Target, the chaperone modulatory protein CbpM from Gammaproteobacteria: MEFCAICDSELEEIQELIEQGILVPENCTAQQTLWCFTINDIERCKRAKRLHRDLDLNWVAVALILELKDEVQQLQSQLSRVLK

Starting design, a 71-residue minibinder: SHILTILLTKKGDKIFETITTEDENGNETTTEIEFDANISKEELKLAMDAAIAAFLKAFPDGTVRILVPKQ

In silico complex, binder last:
Amino acid sequence: MEFCAICDSELEEIQELIEQGILVPENCTAQQTLWCFTINDIERCKRAKRLHRDLDLNWVAVALILELKDEVQQLQSQLSRVLK
Amino acid sequence: SHILTILLTKKGDKIFETITTEDENGNETTTEIEFDANISKEELKLAMDAAIAAFLKAFPDGTVRILVPKQ
């Protein structure tokens, strides 16, 4: 069984994360046999797996939590720029 | 801006890490690192992380792309 170095995941798990919108591959190559991910996708995958494993959450709940964390981080960034 | 592209492929008893760097002018340099297929996930992850860290140290605003086979 081949593992993916992106997030220490099996192929089926990567497919599930894409289906749930947790990972969104880019079109950075003409080869249709490859997904293209960024460093942020690696960190998001690791975070998603931790939530799924440690909190016993299904992928739908994980996706929602990650969206909320994105929102918090965006607001914190905006606040930091204002308070300087 | 510089681009780092990493691809892991498995061919028989070997795993290959293909590392491509592209400079701002589009000049590409490709390096391939061979591992035994029995290498642990941890060692592969360390090798990939080391390449990424070295690239971003040299080019802090560079772009890193990771290619994942769908097979």

The site combines a target strand, L34 to F37, with nearby loops and helices. The binder's fourth strand pairs with that strand, binder I66 and V68 making backbone hydrogen bonds to target F37 and W35, and binder K70 follows in a loop beside target Q32 and T33. The binder's helix faces target F3, A5 and D8.

None of these binders has been made or tested, and all structures and outcomes are computed. Each variant adds swaps at binder positions to the baseline, the best design so far.

## K41E+K70E

Is K41E+K70E predicted to weaken or strengthen association with the target?

Result: It weakens predicted binding greatly. In the baseline, binder K41 rests against target F3 and forms a salt bridge with D8, while binder K70 lies along target Q32 to W35. The variant cannot be placed reliably, so its contacts are unknown. Glutamate might repel target D8, but either charge reversal could be responsible.

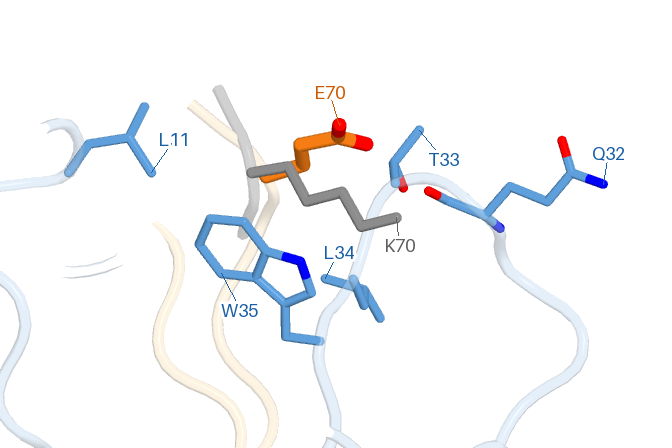
K70E overlaid on the earlier pose near target Q32 to W35, with the old side chain gray, the new one orange and target residues blue. In every panel, a dashed line is a polar contact in that particular model; a bond that most other predictions lack is treated as absent in the text.

## V68H+K70L

Is V68H+K70L worth synthesizing if the goal is tighter binding?

Result: No, it is expected to bind far worse. Binder V68 normally nestles among target C4, I6, W35 and F37, a nonpolar setting that probably suits a larger, polar histidine poorly. Leucine also replaces the long, charged binder K70. No dependable arrangement emerges, and the two effects cannot be separated.

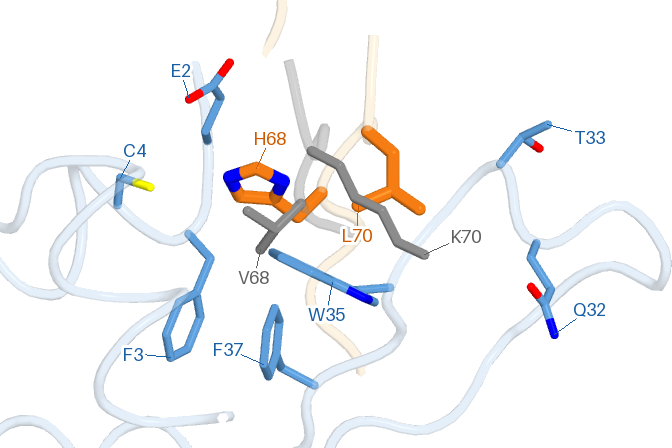
V68H+K70L near target C4, Q32, T33, W35 and F37.

## F16V

Where does F16V stand relative to the baseline in predicted binding?

Result: Level with it. Neither phenylalanine nor valine keeps a contact with the target from this position on the binder's second strand, which may be why the ring is dispensable.

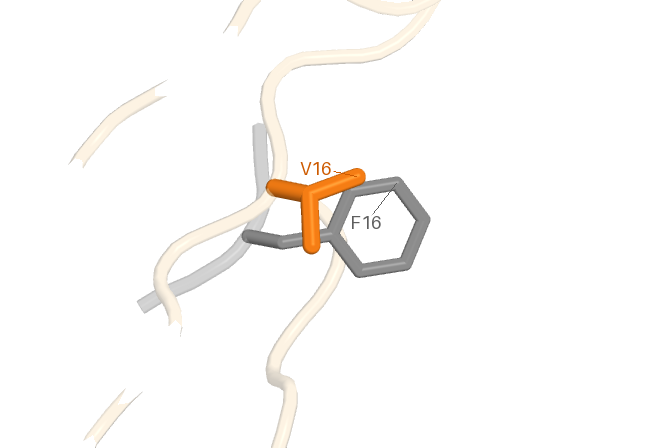
F16V, with no target residue near enough to draw.

## E43A

Would E43A leave the binder binding any differently from the baseline?

Result: No, predicted binding is essentially the same. This binder helix position has no lasting target contact as glutamate or alanine. Nearby, binder L44 settles against target A5 and binder M48 against target I6, without evident benefit.

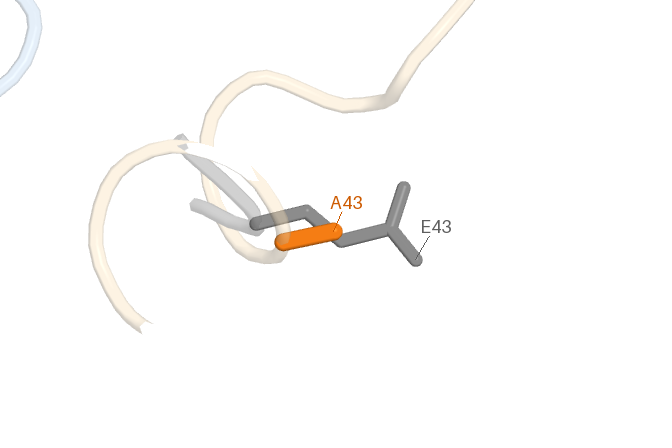
E43A, with no target residue close by.

## K41M

Does K41M hurt binding?

Result: No, modelled binding is essentially unchanged. Methionine keeps the contact with target F3 but gives up the salt bridge to D8, while binder L44 and M48 again meet target A5 and I6. The bridge appears optional, at least when a long nonpolar side chain takes the lysine's place.

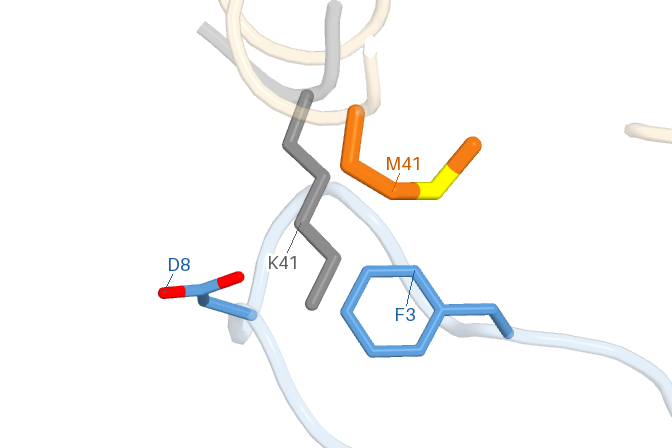
K41M beside target F3 and D8.

## L44I+I66F

Does L44I+I66F weaken or strengthen the modelled association?

Result: It does neither, so the starting design remains the baseline. Binder I44 gains a contact with target A5. Binder F66 keeps the backbone bond to target F37 and the contact with I42, and also reaches target I6, T38 and I39. There seems to be room for a ring, but touching more surface does not guarantee a gain.

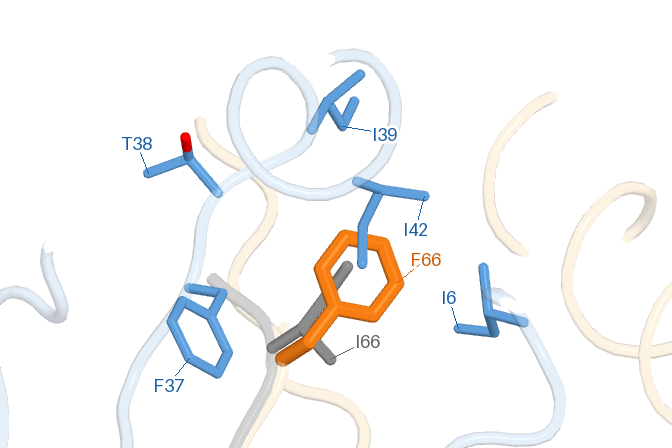
I66F among target I6, F37, T38, I39 and I42.

## L8M+K10R+K41R

Is L8M+K10R+K41R worth making for tighter binding?

Result: Yes, probably: it is predicted to bind better and becomes the baseline. On the binder's first strand, R10 forms a salt bridge with target E2 where lysine had no lasting contact, and position 8 loses a faint touch on target A5. Binder R41 retains the lysine's contacts and also leans against target D8, while binder K45 and M48 meet target A5 and I6. Arginine's reach and broad charged tip may suit these acidic residues, though no single swap can take the credit.

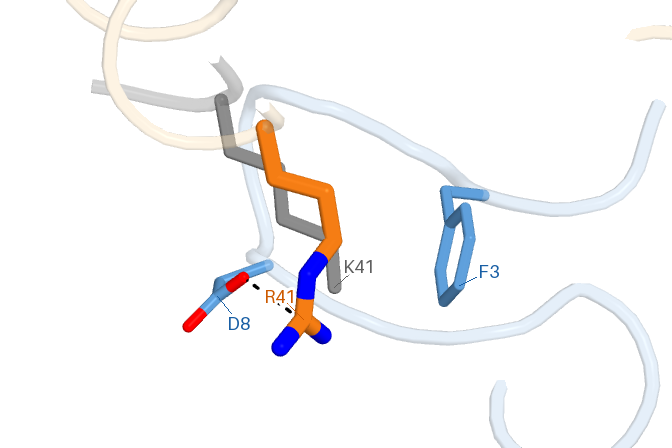
K41R beside target F3 and D8.

## M8V+R41K+T63D

Where does M8V+R41K+T63D stand against the baseline?

Result: Level in predicted binding, so it is not kept. Back as lysine, binder residue 41 holds target F3 but lets go of D8, again suggesting that this bridge is optional. Binder positions 8 and 63 have no persistent contact before or after. Elsewhere, binder L67 and V68 gain target T29 and C4, while binder K45 leaves target A5.

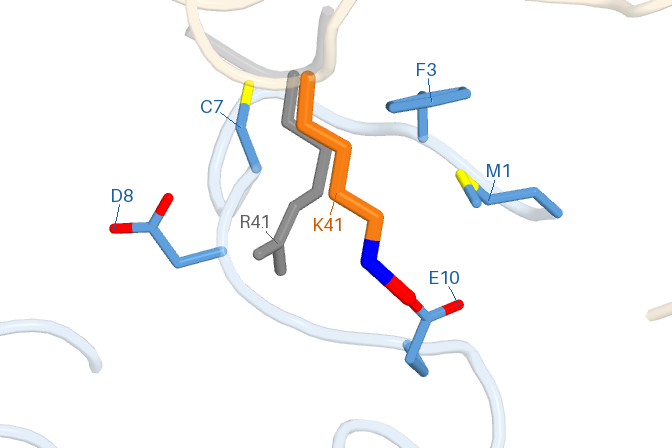
R41K near target F3, D8 and E10.

## R65L+L67A

Would R65L+L67A change how well the binder holds the target?

Result: Yes, it is predicted to bind more weakly. Both swaps shorten side chains on the binder's pairing strand. Position 65 keeps target C36 but loses C28, and alanine at 67 only grazes target L34 and C36, which leucine covered. The strand probably needs side-chain packing as well as backbone bonds, though each swap's share is unknown.

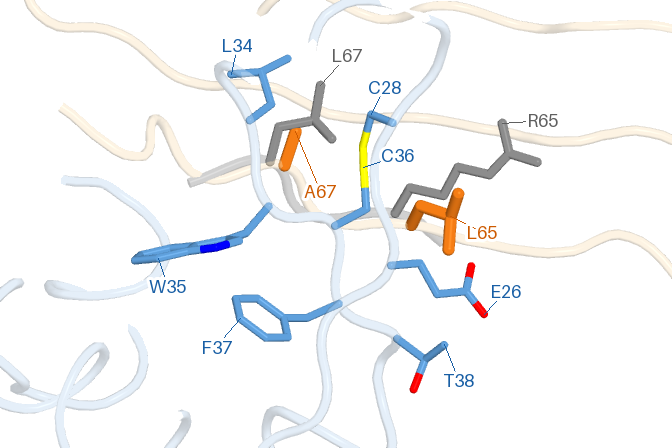
R65L+L67A across from target C28, L34 and C36.

## F16V on the current baseline

Does F16V hurt binding in this newer setting?

Result: No, computed binding again stays about the same. Binder position 16 remains out of contact with either side chain. A salt bridge appears between binder R41 and target E10, but brings no clear advantage.

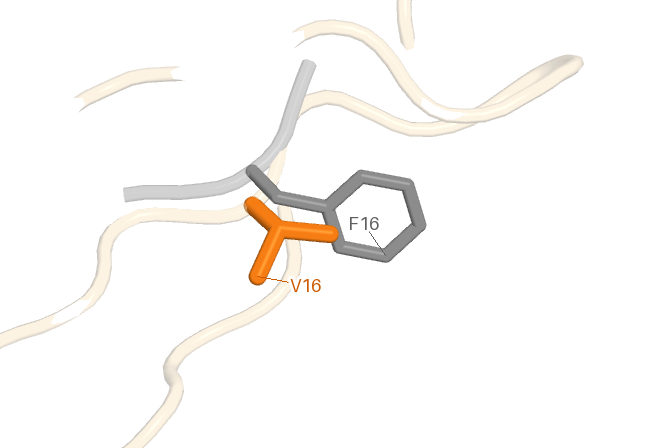
F16V, with no target residue within drawing range.

## M48G+T63E

Does M48G+T63E weaken or strengthen the association?

Result: It strengthens predicted binding, and both swaps carry forward. Glycine removes the helix side chain that touched target I6, and binder I6 and M8, on the first strand, now meet that residue instead. Binder R41 shifts its salt bridge from target D8 to E10. Losing bulk may let the surfaces settle differently, but glycine is not tested alone, and binder E63 could contribute even though, like threonine, it makes no lasting contact.

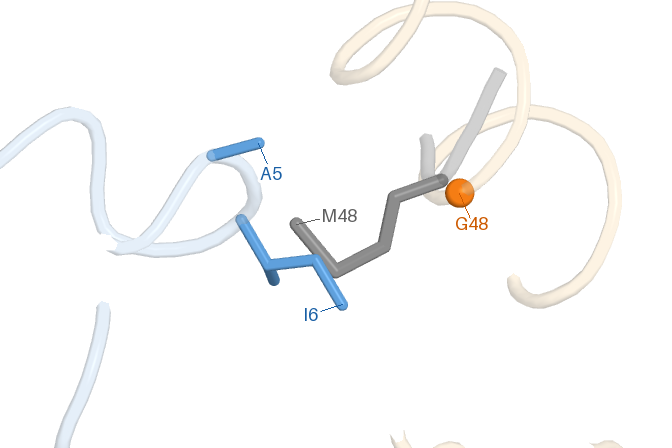
M48G beside target A5 and I6.

## R65L+P69V+K70W

Is R65L+P69V+K70W worth synthesizing for a tighter hold?

Result: No, predicted binding is far worse. In the baseline, binder R65 meets target C28 and C36, binder P69 meets target L34, and binder K70 hydrogen-bonds to the backbone of target Q32 and T33. The variant has no trustworthy placement. A bulky tryptophan or the loss of proline's rigidity might disturb the end of the strand, but the cause is unresolved.

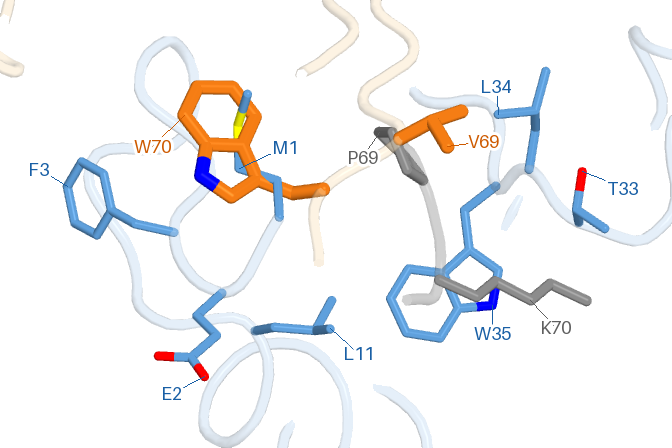
P69V+K70W overlaid on the earlier pose near target T33, L34 and W35.

## L44Q

Where does L44Q fall relative to the baseline?

Result: Behind it in predicted binding. Binder L44 sits against the methyl group of target A5, whereas glutamine only brushes target M1, E2 and A5. Binder I6 and M8 lose target I6, and binder R41 loses target F3, although M8 and R41 find other contacts. A polar amide seems a poor match for this nonpolar spot, where isoleucine was tolerated earlier.

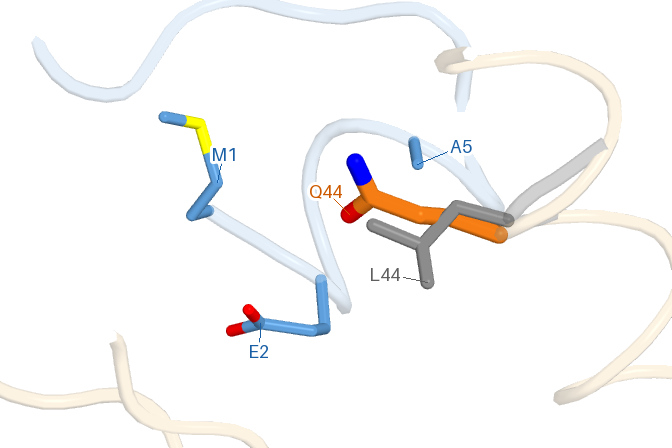
L44Q near target M1, E2 and A5.

## R41E+L67Q+P69I

Would R41E+L67Q+P69I bind any differently from the baseline?

Result: Yes, far more weakly by prediction. Beforehand, binder R41 pairs with target E10, binder L67 covers target T29, L34 and C36, and binder P69 adjoins target L34. The new contacts are too uncertain to read. Charge repulsion at 41 and poorer nonpolar packing along the strand are both plausible, but neither is isolated.

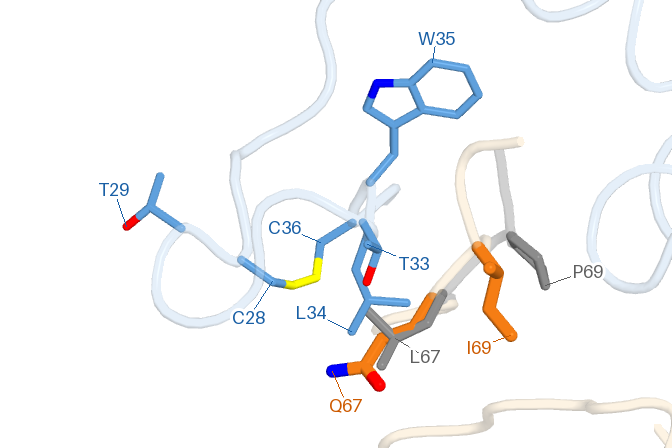
L67Q+P69I near target T29, L34 and C36.

## I6L

Does I6L hurt binding?

Result: No, it is predicted to help, and it joins the baseline. Binder residue 6 goes from resting against target I6 to skimming it, and binder M8 and K45 lose target I6 and D8. In exchange, binder R10 and I15 reach target M1, and binder L44 reaches target F3. The altered branching may work indirectly, by improving the fit around the target's N-terminus.

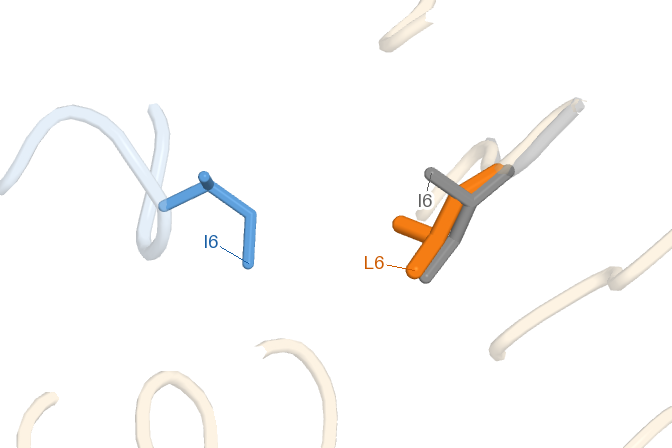
Binder swap I6L beside target I6.

## K45R

Is K45R expected to weaken or strengthen the association?

Result: Neither. Both side chains contact target A5 from the binder's helix. Lysine's close approach to the positive target K46 disappears with arginine, so that like-charge pairing probably costs little.

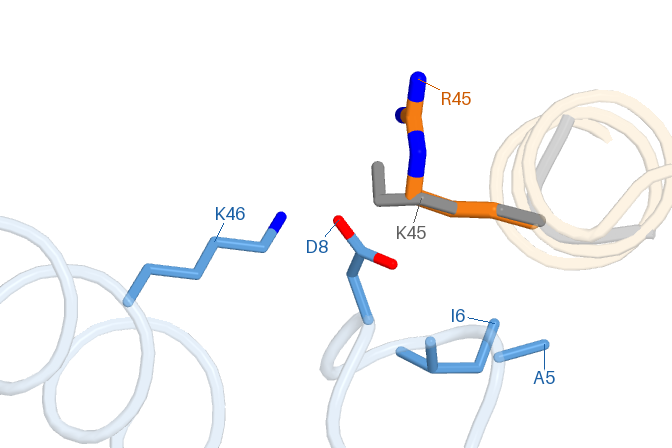
K45R near target A5, I6, D8 and K46.

## L7Y+V64I+K70D

Is L7Y+V64I+K70D worth making if tighter binding is the aim?

Result: No, it is expected to bind far worse. Binder Y7 meets target L34 more fully than leucine did, and binder I64 keeps target I39. Binder D70 retains the backbone bond to target T33 but loses the bond to Q32 and the contact with L34. Binder R10, L44 and I66 also lose target M1, F3 and I6, respectively. Aspartate may be too short to stand in for lysine, though the other swaps could share the blame.

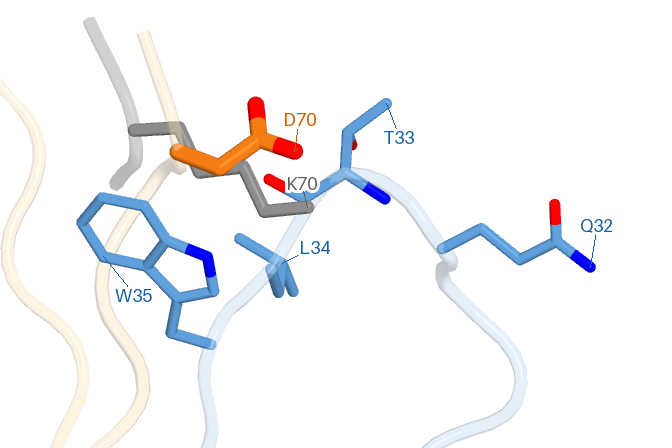
K70D beside target Q32, T33, L34 and W35.

## R10L

Where does R10L stand relative to the baseline?

Result: Far behind it in predicted binding. Binder R10 lies against target M1, while leucine keeps no target contact. Binder R41 and L44 both lose target F3, and binder E17 comes close to the similarly charged target E2. Arginine's length and charge may help seat the target's N-terminus.

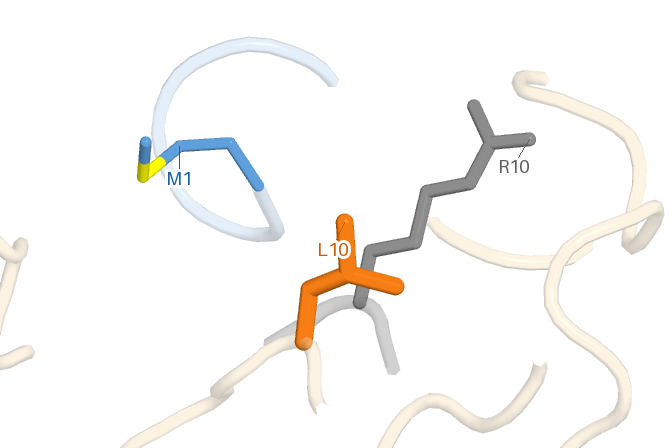
R10L near target M1.

## The final design

The best design overall carries I6L+L8M+K10R+K41R+M48G+T63E and is predicted to bind far better than the start, with a confidently modelled interface.

Final sequence: SHILTLLMTRKGDKIFETITTEDENGNETTTEIEFDANISREELKLAGDAAIAAFLKAFPDGEVRILVPKQ

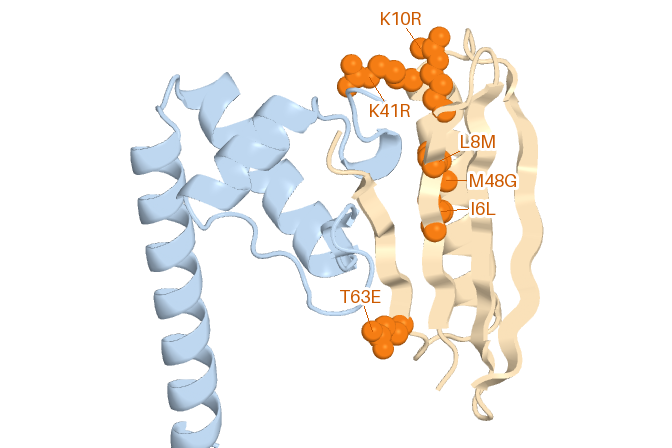
The final complex, with the target pale blue, the binder pale orange and side chains that differ from the start as orange spheres.

## What this target wants

The predictions favor a binder strand paired with target W35 and F37 and lined with nonpolar side chains: V64, I66, L67, V68 and P69, with the long R65 covering target C28 and C36. They also favor keeping binder K70. Every variant replacing it fares far worse, although each carries other swaps too.

Around the target's N-terminus, they favor arginine at binder 10 against target M1, leucine at binder 6, and a nonpolar residue at binder 44 against target F3 and A5. Binder 41 accepts arginine, lysine or methionine, all long enough to meet target F3. Glycine at binder 48 and glutamate at 63 are supported only as a pair.

In the binder, the predictions argue against leucine at 10, glutamine at 44, and shortening 65 and 67 together. Glutamate at 41, polar residues at 67 or 68, and replacements for P69 are also suspect, though that evidence comes only from combined swaps.